Q: The target is 50S ribosomal protein L18a from Candidatus Lokiarchaeota archaeon: MPKSEVKVFRVSGEYMKNFQKHVFSKEKRALKEEDAVEDVISEITSIGLLRRKVKITEVKELSKKEITDLFIMQLIEDQ

The starting nanobody, numbered sequentially, is: QVQLQESGGGLVQAGGSLRLSCAASERLSSIDLAGWFRQGPGKEREFAAAIIIGTGRTYYADSVKGRFTISRDNDKNTVYLQMNSLKPDDTAVYYCAAEKSDDGIYSLSANSFNYWGQGTQVTVSS

Folding the sequences together gives this model.
């Protein structure tokens, strides 16, 4: 890989807690898809949920127009 | 505070279609999840459909899957529910609802929705 380039990934998934379905879609800056997925799983499981209980349903590398996280948008615009 | 206003309810014969609209007082991009709940006669309010505004990803209750379609138009600050193949059991007051979340996690339980419309009646006659 020539020059490392920070990308933005959208990691979507679901889990059950207290008999309620929870859904998530989180955007993460990372060099690799697997790093973004691990970051999201670690964040979700920090509340005590077992990793095997988290189902990842989609991982997508985003173009700048697809990004919706305001903090990430501000970081990109400052460049 | 987000204010939501439903429209498009009415009387329709079984097998018919209706399109509900939910106008938001703010840009839809300030909302994370929008959805529709319904409450039939003598029943508790139940989840029907939801859409993540930013991604367009949709979720449906089993009872409406394949017949109802949720969508949004960010330019018009409006969320829609297209209801096809209506049945008498679909008779209910339909509520538009919205959720904001700081952590990007959303529950599809009514208790997690922060903002609610006043409801619109849908009546399906046999």
């Amino acid at each position: 890989m020539p020059k490392s380039e920070v990308k933005v990934f959208r990691v979507s998934g679901e889990y059950m807690k207290n008999f309620q379905k929870h859904v998530f879609s989180k955007e993460k800056r990372a060099l690799k898809e697997e790093d973004a997925v691990e970051d999201v799983i670690s964040e979700i499981t920090s509340i005590g949920l077992l990793r095997r209980k988290v189902k990842i349903t989609e991982v997508k590398e985003l173009s700048k127009k697809e990004i919706t996280d305001l903090f990430i948008m501000q970081l990109i615009e400052d460049q | 505070q987000v204010q939501l206003q439903e429209s498009g309810g009415g009387l329709v014969q079984a097998g018919g279609s209706l399109r509900l609209s939910c106008a938001a007082s703010e840009r839809l991009s300030s909302i994370d999840l929008a959805g529709w709940f319904r409450q039939g006669p003598g029943k508790e309010r139940e989840f029907a459909a939801a859409i993540i505004i930013g991604t367009g990803r949709t979720y449906y209750a089993d009872s409406v899957k394949g017949r109802f379609t949720i969508s949004r138009d960010n330019d018009k600050n409006t969320v829609y529910l297209q209801m096809n193949s209506l049945k008498p059991d679909d008779t209910a007051v339909y509520y538009c609802a919205a959720e904001k979340s700081d952590d990007g996690i959303y529950s599809l339980s009514a208790n997690s929705f922060n903002y609610w419309g006043q409801g619109t009646q849908v009546t399906v006659s046999s």

A: All the structures and effects discussed here come from computation, and none from experiment.

Q: What does R57D do in the binder's CDR2?

A: Predicted affinity is higher. The starting design has no reliable pose, whereas this variant docks with D57 hydrogen-bonded to target S25. A short hydrogen-bond acceptor seems to suit this strand better than a long, positive arginine, even with the like charge of target E58 nearby. This variant becomes the parent.

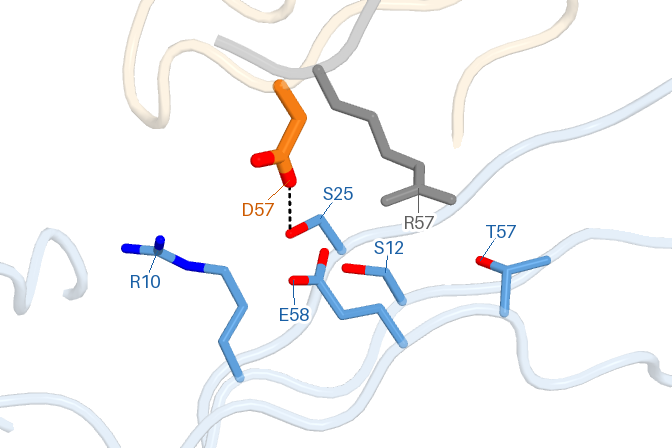
R57D near target R10, S12, S25 and E58, with the old side chain in gray, the new one in orange and target residues in blue. Here and below, any dashes link polar atoms that lie close in one sampled model; a bond that most other predictions lack is treated as absent in the text.

Q: And G54N, in the same loop?

A: Predicted affinity is essentially unchanged. Glycine only grazes target T68, and asparagine rests against it, but that extra contact brings no clear gain. The parent keeps G54.

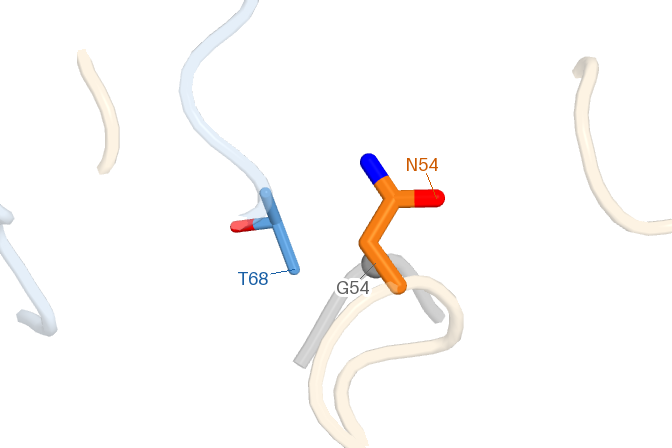
G54N beside target T68.

Q: How does I52Y fare, also in CDR2?

A: It gives much lower predicted affinity. Binder I52 makes only light contact with target S25, and with tyrosine the complex has no dependable pose. There may be too little room for an aromatic ring, so isoleucine stays.

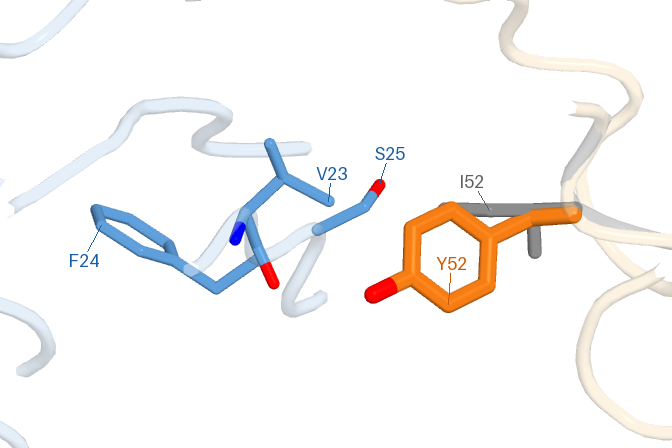
I52Y laid onto the parent's pose, with target V23, F24 and S25.

Q: What about L108I in CDR3?

A: Predicted affinity is lower. Binder L108 forms a backbone-to-backbone hydrogen bond with target K21 and lies against target V23, but the isoleucine variant cannot be placed with confidence. Isoleucine is the same size and branches closer to the backbone, which suggests that shape matters here. Leucine stays.

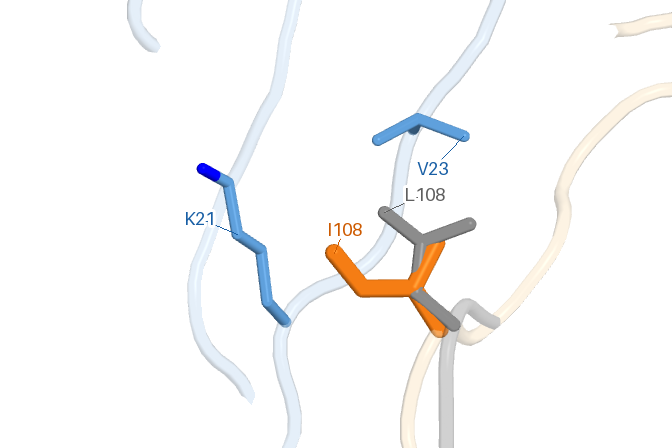
L108I with target K21 and V23.

Q: What happens with G54R in CDR2 and I105L in CDR3 together?

A: The pair raises predicted affinity. Where glycine hardly reaches the target, R54 forms a salt bridge with E27, hydrogen-bonds to the S25 backbone and to T68, and packs against T68. Binder 105 stays hydrophobic, shifting from target Y15, H22, K26 and I44 to F24 and I44.

Elsewhere, binder I52 meets target F24, binder T55 meets target S25, and binder S107 hydrogen-bonds to target Q20, while binder G104 loses its backbone bond to target S25. Arginine's polar contacts are an appealing explanation, but neither substitution is tested alone. Both are carried forward.

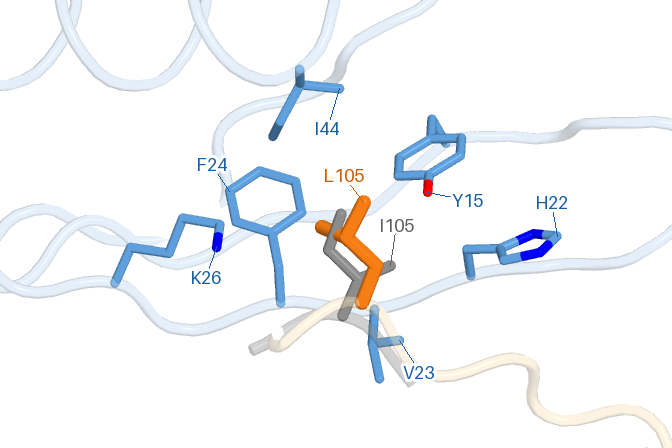
I105L among target Y15, H22, V23, F24, K26 and I44.

Q: What does G104R do in CDR3?

A: Predicted affinity is lower. The glycine lightly touches the target strand from V23 to K26, and arginine adds a salt bridge with target D69. A long side chain may disturb the loop's fit along that strand by more than the charge pair repays. The parent keeps glycine.

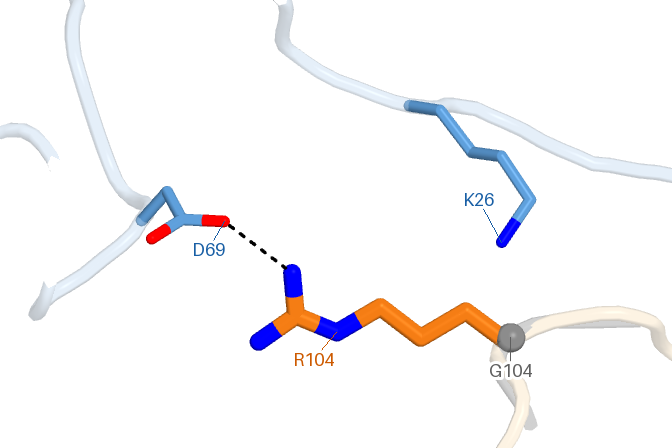
G104R with target K26 and D69.

Q: And R54W?

A: Predicted affinity falls sharply. Binder R54 bonds with target S25, E27 and T68, and the tryptophan variant has no convincing pose. A rigid, neutral ring cannot make the salt bridge and probably fits this polar patch poorly. Arginine stays.

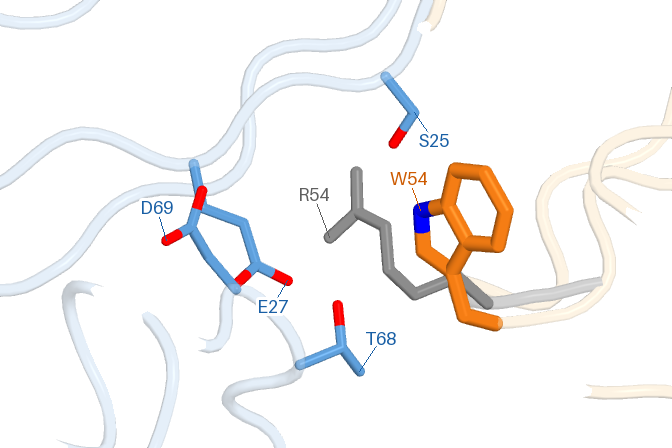
R54W laid onto the parent's pose, with target S25, E27, T68 and D69.

Q: How does Y106N in CDR3 compare with the parent?

A: Its predicted affinity is much lower. Binder Y106 pairs its backbone with target V23 and packs against the same residue, while asparagine leaves the docking uncertain. Asparagine could in principle make the same backbone bond, so the missing ring is the likelier cause. Tyrosine stays.

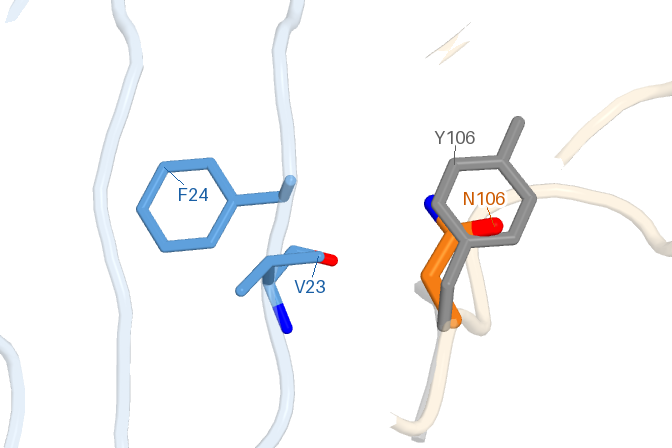
Y106N laid onto the parent's pose, with target V23 and F24.

Q: What comes of combining D57E with S107N?

A: Predicted affinity is higher. In CDR2, E57 keeps aspartate's hydrogen bonds to target S12 and S25 and remains near target E58. In CDR3, serine hydrogen-bonds to target Q20 and packs against H22, whereas asparagine both bonds to and packs against each of them. Binder I52 and T55 lose their packing on target F24 and S25, respectively.

The amide's fuller engagement may explain the gain, though the two substitutions are not separated. Both enter the parent.

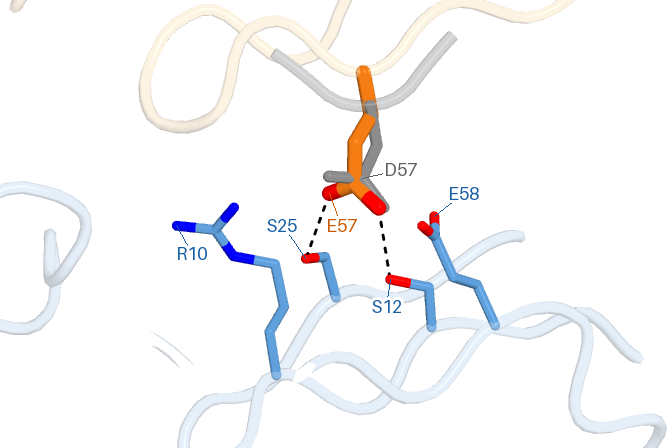
D57E with target R10, S12, S25 and E58.

Q: What about N107Q with N111G, both in CDR3?

A: This variant has much lower predicted affinity. Q107 still packs against target Q20 and H22 and bonds to H22, but the hydrogen bond to Q20 is gone. Binder 111 gives up its faint contact with target Q20, and binder S109 no longer packs there either. The loop's hold on Q20 appears to loosen, and either substitution could be responsible. Neither is kept.

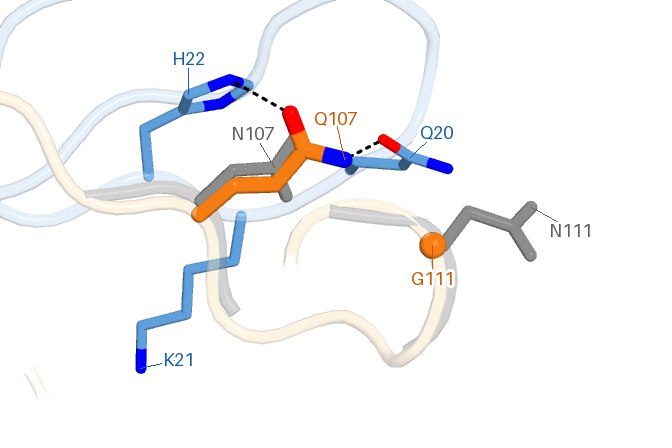
N107Q and N111G near target Q20, K21 and H22.

Q: And G104E with L105M?

A: Predicted affinity is far lower. In the parent, G104 skims the target strand and L105 lies against target K26 and I44; the variant finds no reliable pose. With arginine also unfavorable at 104, a long side chain there is a reasonable suspect, but methionine may contribute. The parent is unchanged.

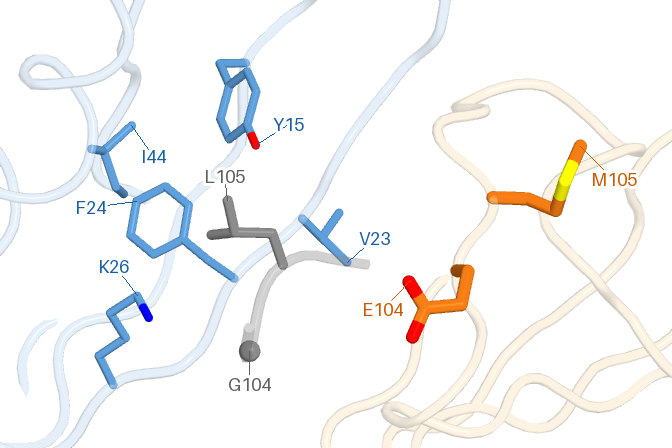
G104E and L105M laid onto the parent's pose, with target Y15, V23, F24, K26 and I44.

Q: What does I52Y do alongside S109P in CDR3?

A: Together they lower predicted affinity greatly. Binder I52 grazes target S25 and binder S109 rests on target Q20, but the variant's placement is uncertain. Proline restricts the backbone, yet I52Y alone causes a large drop in an earlier parent, so little can be concluded about proline. Neither is adopted.

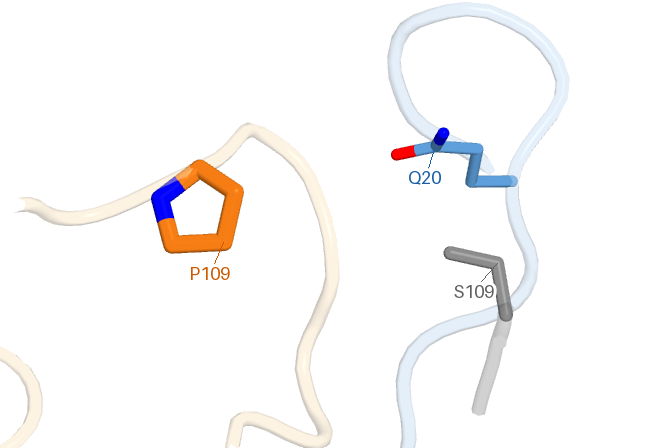
S109P laid onto the parent's pose, beside target Q20.

Q: How does N107F fare?

A: Predicted affinity is much lower. Binder N107 hydrogen-bonds to target Q20 and H22, and with phenylalanine no trustworthy pose emerges. The bulky ring offers no side-chain hydrogen bonds, which this spot seems to reward. Asparagine stays.

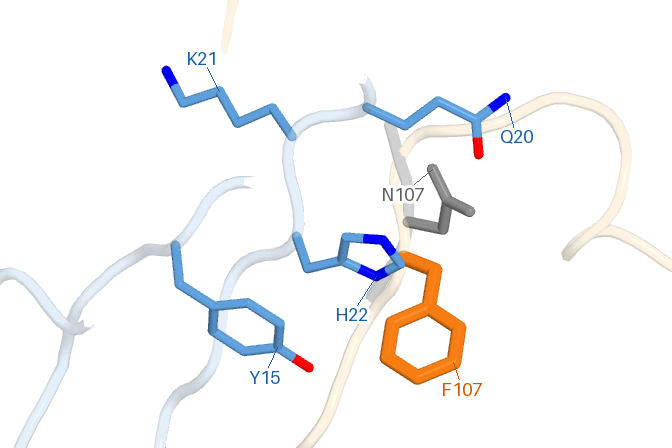
N107F with target Y15, Q20, K21 and H22.

Q: What about D32G in CDR1?

A: Predicted affinity is much higher. Neither aspartate nor glycine makes a lasting contact with the target, so the contacts do not explain this. Removing a charge or freeing the backbone might help the neighboring loops settle, but that is speculation. This variant becomes the parent.

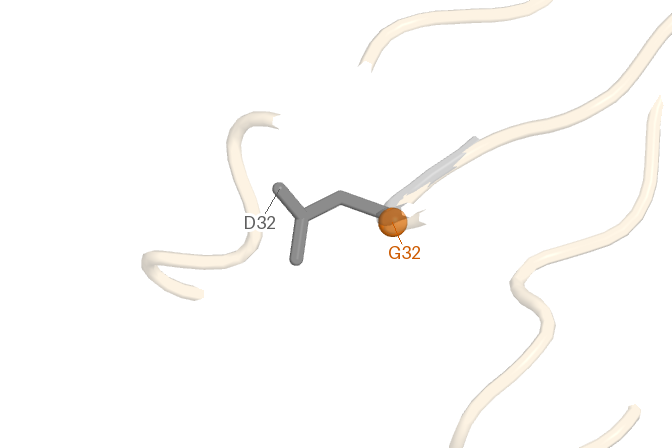
D32G, with no target residue close enough to be drawn.

Q: What happens when Y59W in CDR2 is paired with L105M?

A: The result is lower predicted affinity. Tryptophan packs against target V23 as tyrosine does. Methionine keeps leucine's contacts with target K26 and I44 and adds Y15, but binder N107 loses its hydrogen bond to target H22. The added packing may come at the cost of fit further along CDR3, though the loss cannot be assigned to either substitution. Both are left out.

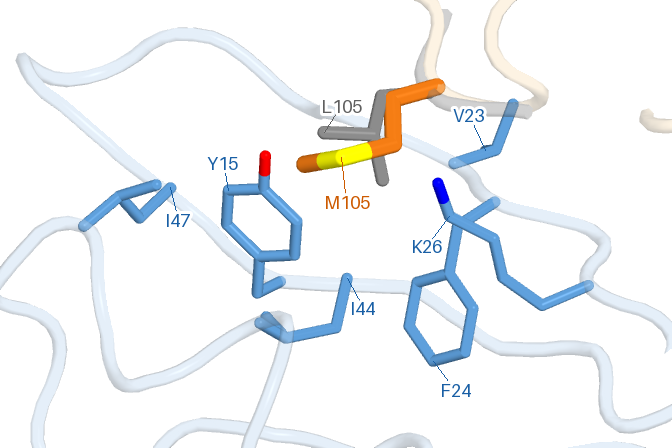
L105M among target Y15, V23, F24, K26, I44 and I47.

Q: And Y106D?

A: Predicted affinity drops steeply. The parent's Y106 has both backbone pairing and packing with target V23, and the aspartate variant does not dock convincingly. As with asparagine, a small polar side chain seems unable to replace the ring against this valine. Tyrosine is retained.

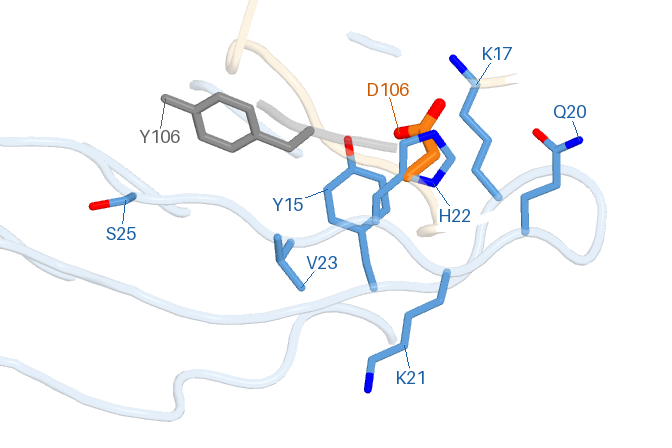
Y106D laid onto the parent's pose, with target residues including Y15, H22, V23 and S25.

Q: What do R54K and E57S do together?

A: They give much lower predicted affinity. Binder R54 bonds to and packs against target T68; lysine keeps the packing, bonds to T68 through backbone and adds a salt bridge with target D69. S57 keeps the hydrogen bonds to target S12 and S25 without the like charge near E58. Binder I52 gains contacts with target F24 and S25, and binder T55 bonds to S25.

CDR3, however, loses the G104 backbone bond to target S25, the L105 packing on target K26 and the Y106 packing on target V23. CDR2 may gain its contacts by drawing CDR3 out of place, with the share of each substitution unknown. Neither is kept.

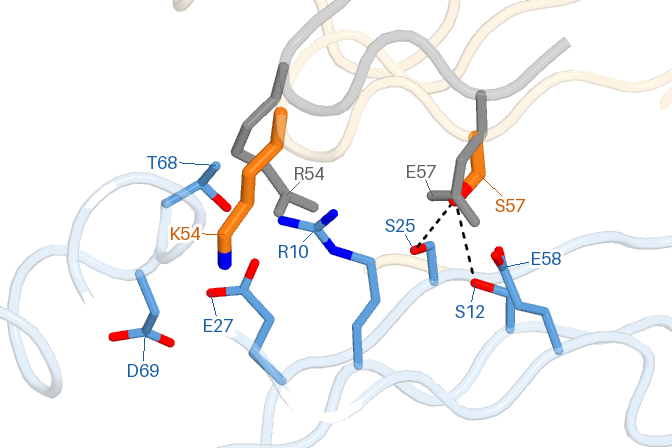
R54K and E57S with target R10, S12, S25, E27, E58, T68 and D69.

Q: Which design is best overall?

A: It is the one carrying D32G, G54R, R57E, I105L and S107N, with a confidently modelled interface and much higher predicted affinity than the start. Its sequence is: QVQLQESGGGLVQAGGSLRLSCAASERLSSIGLAGWFRQGPGKEREFAAAIIIRTGETYYADSVKGRFTISRDNDKNTVYLQMNSLKPDDTAVYYCAAEKSDDGLYNLSANSFNYWGQGTQVTVSS

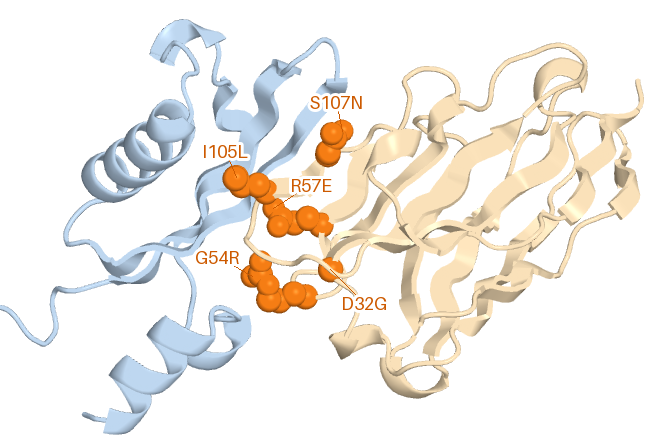
The final complex, with the target in pale blue, the binder in pale orange and side chains that differ from the start as orange spheres.

Q: What does this target want from a binder?

A: The predictions favor a CDR3 that runs along the target strand, with the backbones of binder G104, Y106 and L108 paired to target S25, V23 and K21, and a further backbone-mediated bond between binder D103 and target K26. They favor glycine at 104, leucine at 105 against target K26 and I44, and tyrosine at 106 and leucine at 108 against target V23. The polar end suits asparagine at 107, bonding to target Q20 and H22, with binder S109 resting on Q20.

In CDR2, they favor arginine at 54 against target T68 and an acidic residue at 57 bonding to target S12 and S25, while binder T55 and Y59 pack against target R10 and V23. Glycine at 32 helps without a steady contact of its own.

The predictions disfavor aromatic rings at binder 52, 54 and 107, long charged side chains at 104, small polar ones at 106 and isoleucine at 108. Both variants that add a salt bridge to target D69 have lower predicted affinity, so preserving CDR3's fit along the strand appears to matter more than adding contacts.